# Sequence changes in a nanobody against a helical DUF465 domain protein

A single tyrosine is the only aromatic side chain on the patch considered here, a helical surface otherwise made of leucine, isoleucine, alanine, serine, glutamine and a few charged residues. The patch belongs to a DUF465 domain-containing protein from Pseudomonadota, and the binder is a nanobody. Structures and outcomes alike are inferred from a structure prediction model, not measured, so whether any of these designs really binds is unknown.

Target sequence: MQTEHLDHALEQEFAGHGQTIHNLKVSDPAFKSLLELNHQIWREIHNIENGVTAASDDYLTALRKQRLSILDDVARHISAAEQ

Starting nanobody sequence: QVQLQESGGGLVQAGGSLTLSCAVSGLTFRNYSMGWFRQAPGKEREFVAAIFSRVDFTYYTDSVKGRFTISRDNAKNTVFLQMNSLKPEDTAVYYCAALRGISFSDLKRLDGYDYWGQGTQVTVSS

Modelled complex:
């Protein structure tokens, strides 16, 4: 199954940039890799928040910080592509 | 091709210190969490310490807390293990490992890591 839910959630985070995101996913392997990491981390956070996976508060905080760092890099790729 | 190469092992007296290094090439180091494992003669390889990609999060097995410090230098693609107050039971071959996937259970598991070094021997004499 494709990660369409995550792409839609990512589009909400970067509203108005859907075409750029689509183009980068196809043309830029580094950007695609960042999206895959974001999906993996988002899923882990989701599982912890819903009680599927047990983890410490410190670990959950670290995952949230990791995701924000990845999203910062995603934002930089989008900005560079729209210049 | 990905390469992990440990160095800094050797013979040291109990109570002494050693710094292990692991040089990493062939991957985007910033995106990898790194771990150290060790294997004593006749025993299974066991988790020692891990450090997350992109954030200042470290995790240690109980027997090394307060004595060992894992750190990384992303500019040099290198992870370190500072080992202080060494004990004879710390004697082992030490391995570094790299993990792209991020799951808490994977950080401590052998099968959670994608790439491994060949190991460096640490021997602590009494």
């Amino acid at each position: 199954m494709q990660t369409e839910h995550l792409d839609h959630a990512l589009e909400q985070e970067f509203a108005g940039h859907g075409q750029t995101i689509h183009n980068l996913k196809v043309s830029d392997p580094a950007f695609k890799s960042l999206l895959e990491l974001n999906h993996q981390i988002w899923r882990e956070i989701h599982n912890i928040e819903n009680g599927v996976t047990a983890a410490s508060d410190d670990y959950l905080t670290a995952l949230r910080k990791q995701r924000l760092s990845i999203l910062d890099d995603v934002a930089r790729h989008i900005s560079a592509a729209e210049q | 091709q990905v390469q992990l190469q440990e160095s800094g092992g050797g013979l040291v007296q109990a109570g002494g210190s050693l710094t292990l290094s692991c040089a990493v090439s062939g991957l985007t180091f910033r995106n990898y969490s790194m771990g150290w494992f060790r294997q004593a003669p006749g025993k299974e390889r066991e988790f020692v310490a891990a450090i997350f990609s992109r954030v200042d999060f470290t995790y240690y097995t109980d027997s090394v807390k307060g004595r060992f410090t894992i750190s990384r230098d992303n500019a040099k693609n290198t992870v370190f293990l500072q080992m202080n107050s060494l004990k004879p039971e710390d004697t082992a071959v030490y391995y570094c490992a790299a993990l792209r996937g991020i799951s808490f259970s994977d950080l401590k598991r052998l099968d959670g890591y994608d790439y491994w070094g060949q190991g460096t021997q640490v021997t602590v004499s009494s």

Numbering runs sequentially along each chain. The tyrosine is target Tyr59. In the starting model, binder Phe52 and Phe57 (CDR2) and Phe104 (CDR3) gather around it. Further along the target, binder Arg54 (CDR2) and Arg30 (CDR1) pair with Asp73, binder Asn31 (CDR1) lies against Leu37, and binder Arg100 (CDR3) reaches Ser33 and Glu36. Each variant below is compared with the incumbent, the best design so far.

## 1. Arg54→Tyr

Arg54 sits in CDR2 of the binder. Its side chain hydrogen-bonds to both the side chain and the backbone of target Ser69, packs against Ser69 and Ile70, and forms a salt bridge with Asp73. The change puts a neutral aromatic ring in its place.

The thing to know about Arg54→Tyr is that it is predicted to weaken the interaction with the target, by a large margin. The incumbent stays. The model gives no trustworthy placement for Tyr54. A likely reason is charge: tyrosine cannot form a salt bridge with Asp73.

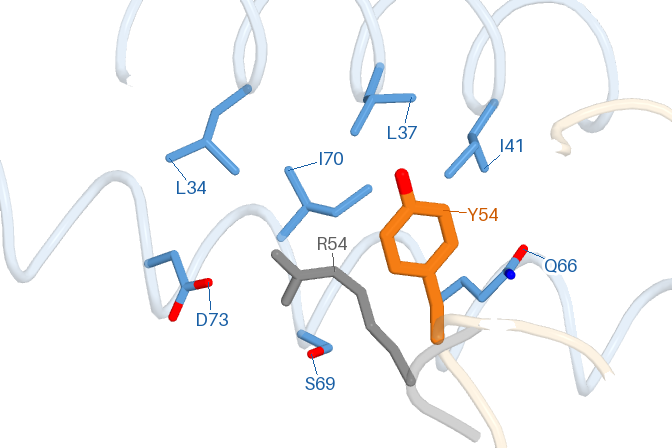
Binder Arg54→Tyr near target Ser69, Ile70 and Asp73, with the old side chain in gray, the new one in orange, target residues in blue, and the variant laid onto the earlier design's pose. The close-ups each come from a single predicted structure, whose polar contacts are dashed; the text goes by what most predictions agree on, which may be fewer bonds.

## 2. Asn31→Tyr

Asn31, in CDR1, packs against target Leu37. Tyrosine is much larger and aromatic.

As a result of Asn31→Tyr, predicted affinity decreases sharply, and the incumbent is kept. Tyr31 has no reliably modelled contacts. The added bulk may be hard to accommodate here.

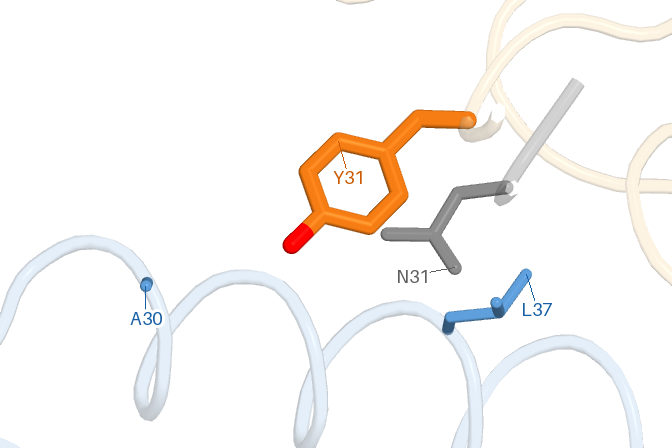
Binder Asn31→Tyr beside target Ala30 and Leu37.

## 3. Ile102→Leu

Ile102, in CDR3, packs against target Gln66. Leucine has the same size and greasiness but branches at a different point.

It seems that the Ile102→Leu variant binds the target less strongly than the incumbent, as far as the model can tell, and it is not carried forward. The position of Leu102 is left uncertain. With two side chains so alike, the contacts do not explain the loss; a preference for isoleucine's shape is only a possibility.

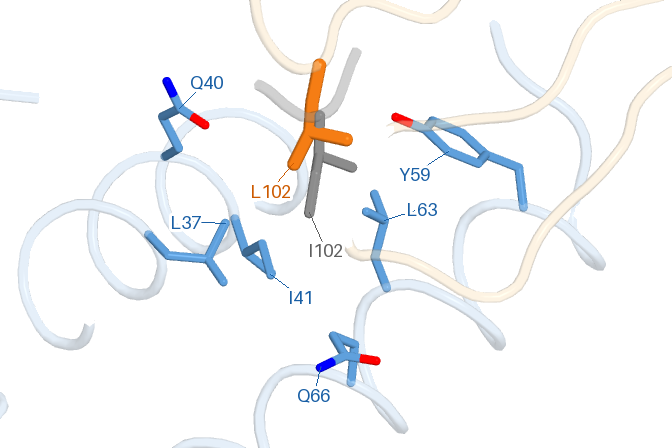
Binder Ile102→Leu among target Gln40, Ile41, Tyr59 and Gln66.

## 4. Phe104→His

Phe104, in CDR3, packs on target Tyr59, while its backbone hydrogen-bonds to Glu44 and Tyr59. Histidine keeps an aromatic ring, but a smaller and more polar one.

Phe104→His, when placed in the incumbent, is predicted to shift binding favorably. The variant becomes the new incumbent. His104 still packs on Tyr59 and keeps the backbone hydrogen bond to it, though the one to Glu44 is gone. The contact list therefore doesn't account for the gain; the smaller, more polar ring may simply suit this spot better.

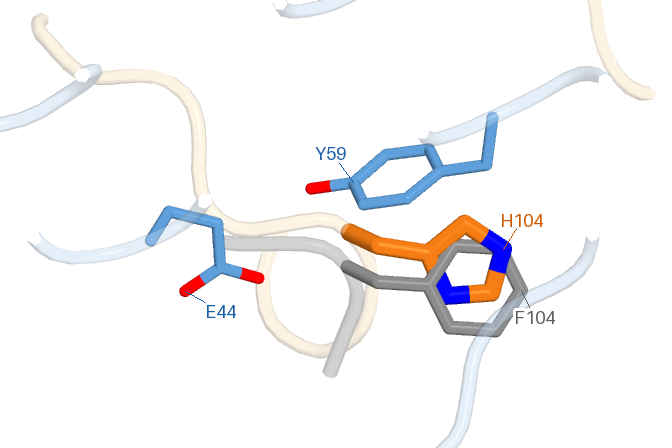
Binder Phe104→His facing target Glu44 and Tyr59.

## 5. Asn31→Leu

Asn31 still packs against target Leu37. Leucine is close to asparagine in size but is hydrophobic.

With Asn31→Leu, this binder is predicted to grip the target much worse, and the incumbent stands. No dependable pose emerges for Leu31. Since leucine might be expected to pack well on another leucine, the loss suggests that asparagine's polarity matters here.

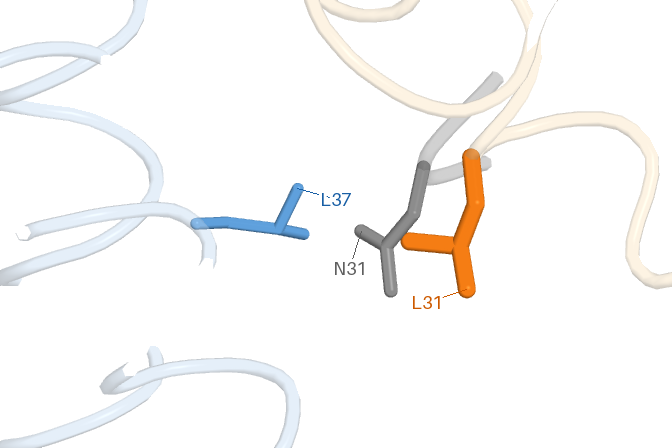
Binder Asn31→Leu beside target Leu37.

## 6. Val55→Ser

Val55, in CDR2, packs against target Lys65 and Gln66. Serine is smaller and polar.

Regarding the target, the Val55→Ser variant is predicted to be about as good a binder as the incumbent, which is retained. Ser55 makes only slight contact with Ala62, Lys65 and Gln66, while binder Arg30 picks up a hydrogen bond to target Ser69. That new bond may offset the thinner packing.

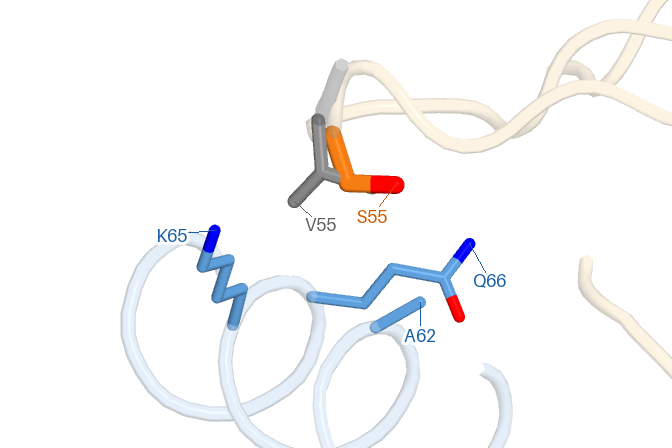
Binder Val55→Ser near target Ala62, Lys65 and Gln66.

## 7. Phe57→Ile

Phe57, in CDR2, packs against target Asp58, Tyr59 and Ala62. Isoleucine stays hydrophobic but is smaller and has no ring.

The thing to know about Phe57→Ile is that it is expected to weaken the interaction with the target. The change is dropped. Ile57 packs only on Ala62, losing Asp58 and Tyr59, probably because the shorter side chain covers less of the surface.

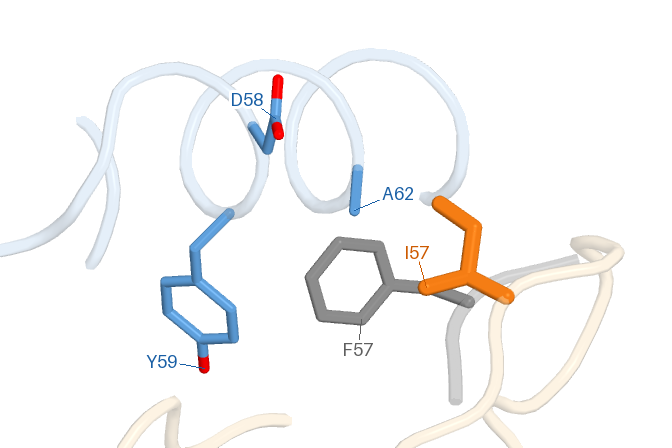
Binder Phe57→Ile over target Asp58, Tyr59 and Ala62.

## 8. Arg54→Trp

In the incumbent, Arg54 keeps its hydrogen bonds to target Ser69, its packing on Ser69 and Ile70, and its salt bridge with Asp73. Tryptophan is large, aromatic and uncharged.

As a result of Arg54→Trp, computed affinity decreases by a large step, and the incumbent is unchanged. Trp54 cannot be placed with confidence. As with tyrosine at this position, the missing positive charge is a plausible cause.

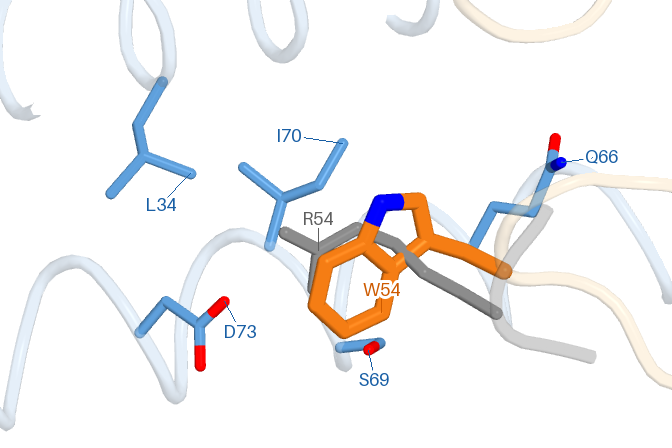
Binder Arg54→Trp near target Ser69, Ile70 and Asp73, with the variant laid onto the earlier design's pose.

## 9. His104→Leu

His104 packs on target Tyr59 and holds it with a backbone hydrogen bond. Leucine is neither aromatic nor polar.

It seems from the model that the His104→Leu variant binds the target far less strongly than the incumbent, so histidine remains. Leu104 has no well-defined contacts. The loss of an aromatic partner for Tyr59 may be responsible.

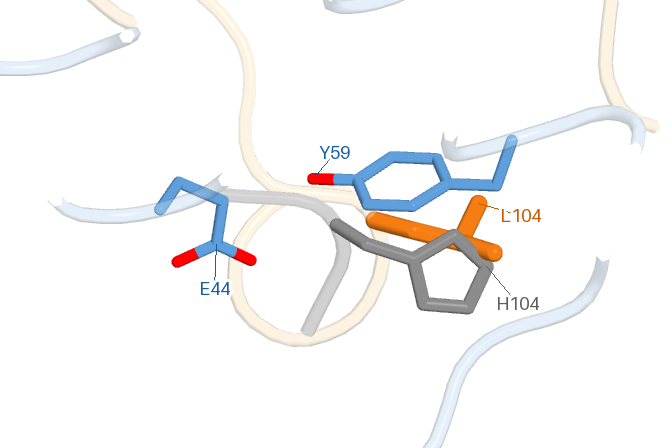
Binder His104→Leu near target Glu44 and Tyr59, with the variant laid onto the earlier design's pose.

## 10. Ser53→Arg

Ser53, in CDR2, hydrogen-bonds to target Gln66 through both its side chain and its backbone. Arginine is far longer and carries a positive charge.

Ser53→Arg, when placed in the incumbent, is predicted to shift binding favorably, and the variant takes over as incumbent. Arg53 still hydrogen-bonds to Gln66 and now packs on both Gln66 and Leu37. Binder Ile102 also gains packing on target Gln40. The extra length likely lets the side chain cover more of the helix.

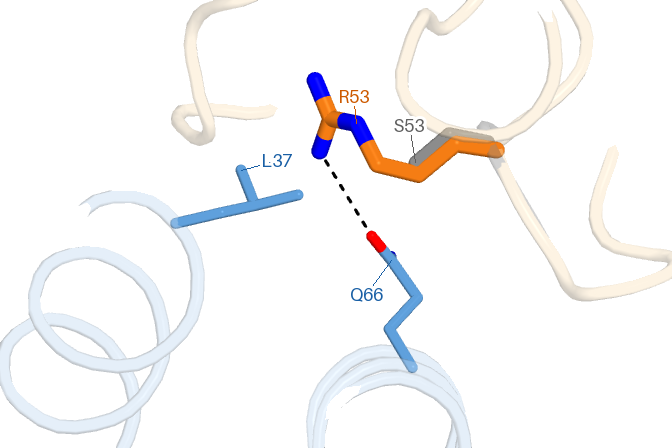
Binder Ser53→Arg across target Leu37 and Gln66.

## 11. Phe52→Ser

Phe52, in CDR2, packs against target Tyr59, Ala62 and Gln66. Serine is small and polar.

With Phe52→Ser, this binder is predicted to grip the target much worse, and the change is discarded. Ser52 has no confidently modelled position. The likely reason is the loss of a hydrophobic side chain.

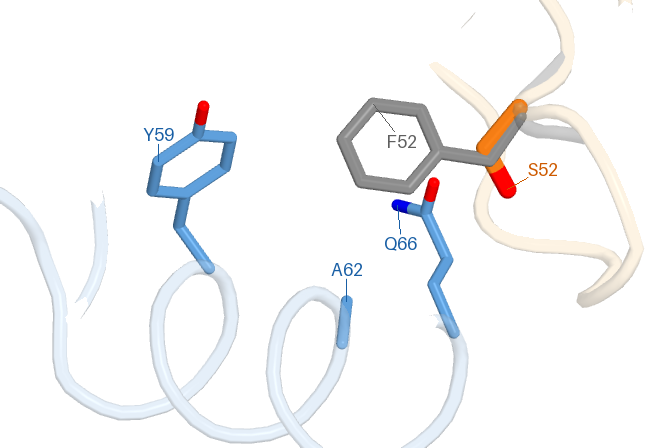
Binder Phe52→Ser near target Tyr59, Ala62 and Gln66, with the variant laid onto the earlier design's pose.

## 12. Asn31→Leu

This change returns, now in a binder that carries Arg53 and His104. Asn31 packs on target Leu37 as before.

Regarding the target, the Asn31→Leu variant is predicted to be a far worse binder than the incumbent, which stays in place. Again, Leu31 lacks a credible placement. The new surroundings do not make a hydrophobic side chain acceptable, in keeping with a need for polarity.

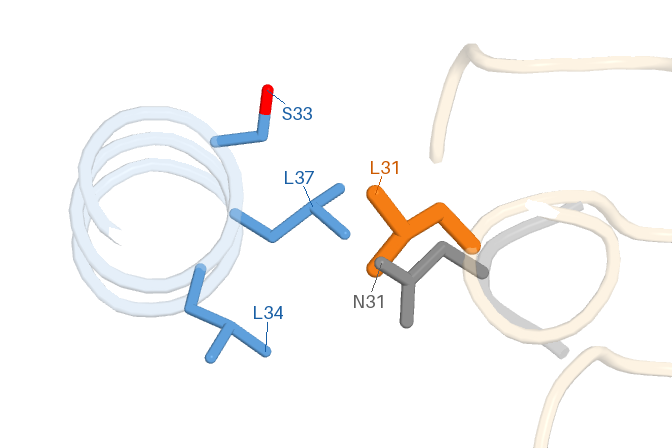
Binder Asn31→Leu near target Ser33, Leu34 and Leu37.

## 13. Arg54→Tyr

This change, too, is repeated beside Arg53 and His104. Arg54 retains its Ser69 hydrogen bonds, its packing on Ser69 and Ile70, and its Asp73 salt bridge.

The thing to know about Arg54→Tyr in this setting is that it is predicted to weaken the interaction with the target greatly. The incumbent survives. Tyr54 remains poorly resolved in the model. Neighboring Arg53 evidently does not make up for the charge lost at position 54.

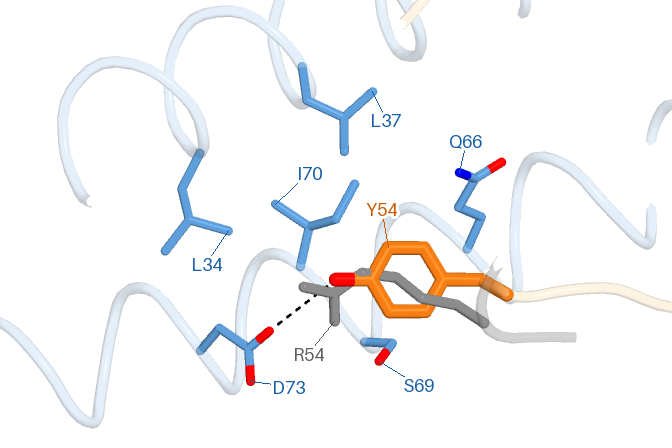
Binder Arg54→Tyr near target Gln66, Ser69, Ile70 and Asp73.

## 14. Phe52→Leu

Phe52 packs against target Tyr59, Ala62 and Gln66. Leucine is smaller and lacks the ring, but stays hydrophobic.

As a result of Phe52→Leu, predicted affinity increases, and the variant becomes the incumbent. Leu52 only grazes Tyr59, Ala62 and Gln66, so its own contacts don't explain the gain. A smaller hydrophobic side chain may fit more comfortably here.

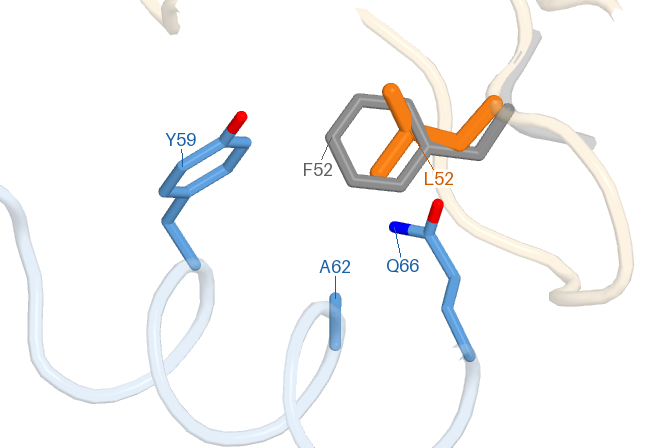
Binder Phe52→Leu near target Tyr59, Ala62 and Gln66.

## 15. Arg54→Tyr

The same change is now made in a binder with Leu52, Arg53 and His104. Arg54 has the same target contacts as before: Ser69, Ile70 and Asp73.

It seems, on the model's evidence, that the Arg54→Tyr variant binds the target far less strongly than the incumbent, and arginine is kept. This time Tyr54 has a clear pose: it packs on Ser69 and Ile70 and hydrogen-bonds to Asp73. Elsewhere, binder Arg53 loses its packing on Gln66, and binder Phe57 trades Asp58 for Lys65. A neutral hydrogen bond to Asp73 is probably a poor substitute for a salt bridge.

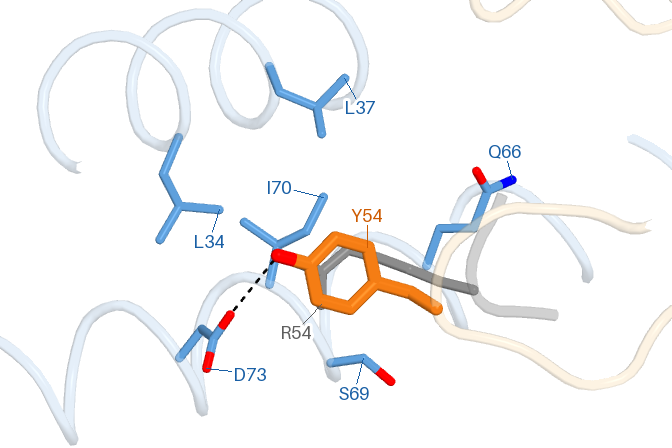
Binder Arg54→Tyr over target Ser69, Ile70 and Asp73.

## 16. Asn31→Gly

Asn31 packs on target Leu37. Glycine has no side chain at all.

Asn31→Gly, when placed in the incumbent, is predicted to shift binding unfavorably, and strongly so. The incumbent holds. Gly31 has no firm contacts in the model, plausibly because nothing is left to cover Leu37.

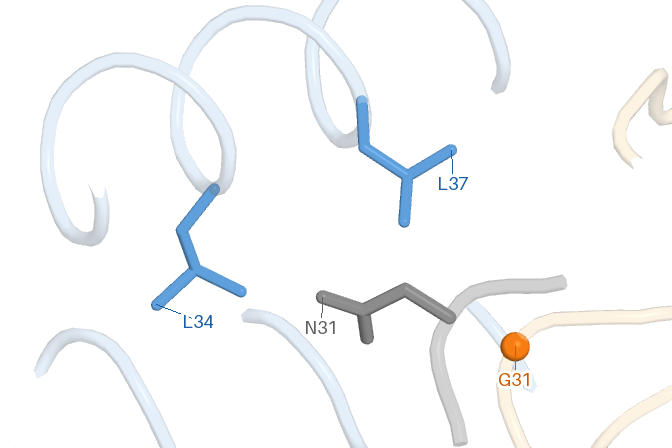
Binder Asn31→Gly near target Leu34 and Leu37.

## 17. His104→Tyr

His104 packs on target Tyr59. Tyrosine is also aromatic and polar, but larger.

With His104→Tyr, this binder is predicted to grip the target much worse, so His104 stays. Tyr104 finds no convincing position. Aromaticity alone is evidently not enough, and the greater size may be the problem.

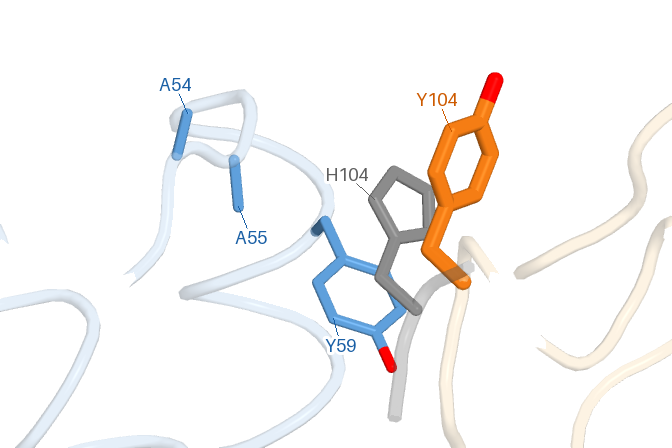
Binder His104→Tyr near target Ala54, Ala55 and Tyr59, with the variant laid onto the earlier design's pose.

## The best design

The overall best is the incumbent left after these variants. It differs from the starting nanobody by Phe52→Leu/Ser53→Arg/Phe104→His and is predicted to bind far better, although the model is only moderately confident in the interface.

Final nanobody sequence: QVQLQESGGGLVQAGGSLTLSCAVSGLTFRNYSMGWFRQAPGKEREFVAAILRRVDFTYYTDSVKGRFTISRDNAKNTVFLQMNSLKPEDTAVYYCAALRGISHSDLKRLDGYDYWGQGTQVTVSS

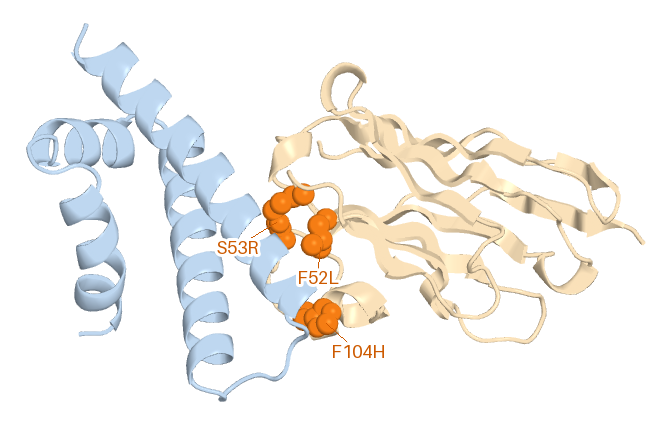
The whole final complex, with the target in pale blue, the binder in pale orange, and the changed side chains at positions 52, 53 and 104 as orange spheres.

## What this target wants from a binder

The predictions favor a positive charge at binder position 54, facing target Asp73 and Ser69. Tyrosine and tryptophan both fail there, even when tyrosine reaches Asp73. At position 31, against target Leu37, they favor a modest polar side chain: asparagine outperforms tyrosine, leucine and glycine.

Around target Tyr59, they favor a compact aromatic ring at 104, where histidine beats phenylalanine, leucine and tyrosine. Position 52 should stay hydrophobic, with leucine ahead of phenylalanine and serine much worse. Position 57 favors phenylalanine over isoleucine, and 102 favors isoleucine over leucine, each on the strength of one comparison. At 53, a long side chain able to reach both Leu37 and Gln66 is preferred to serine. Position 55 appears tolerant.

The main things to avoid are neutral replacements at 54, any of the tested substitutions at 31, and a small polar residue at 52. More contacts do not always mean a better prediction: the gains at 52 and 104 come without any added contacts by those residues.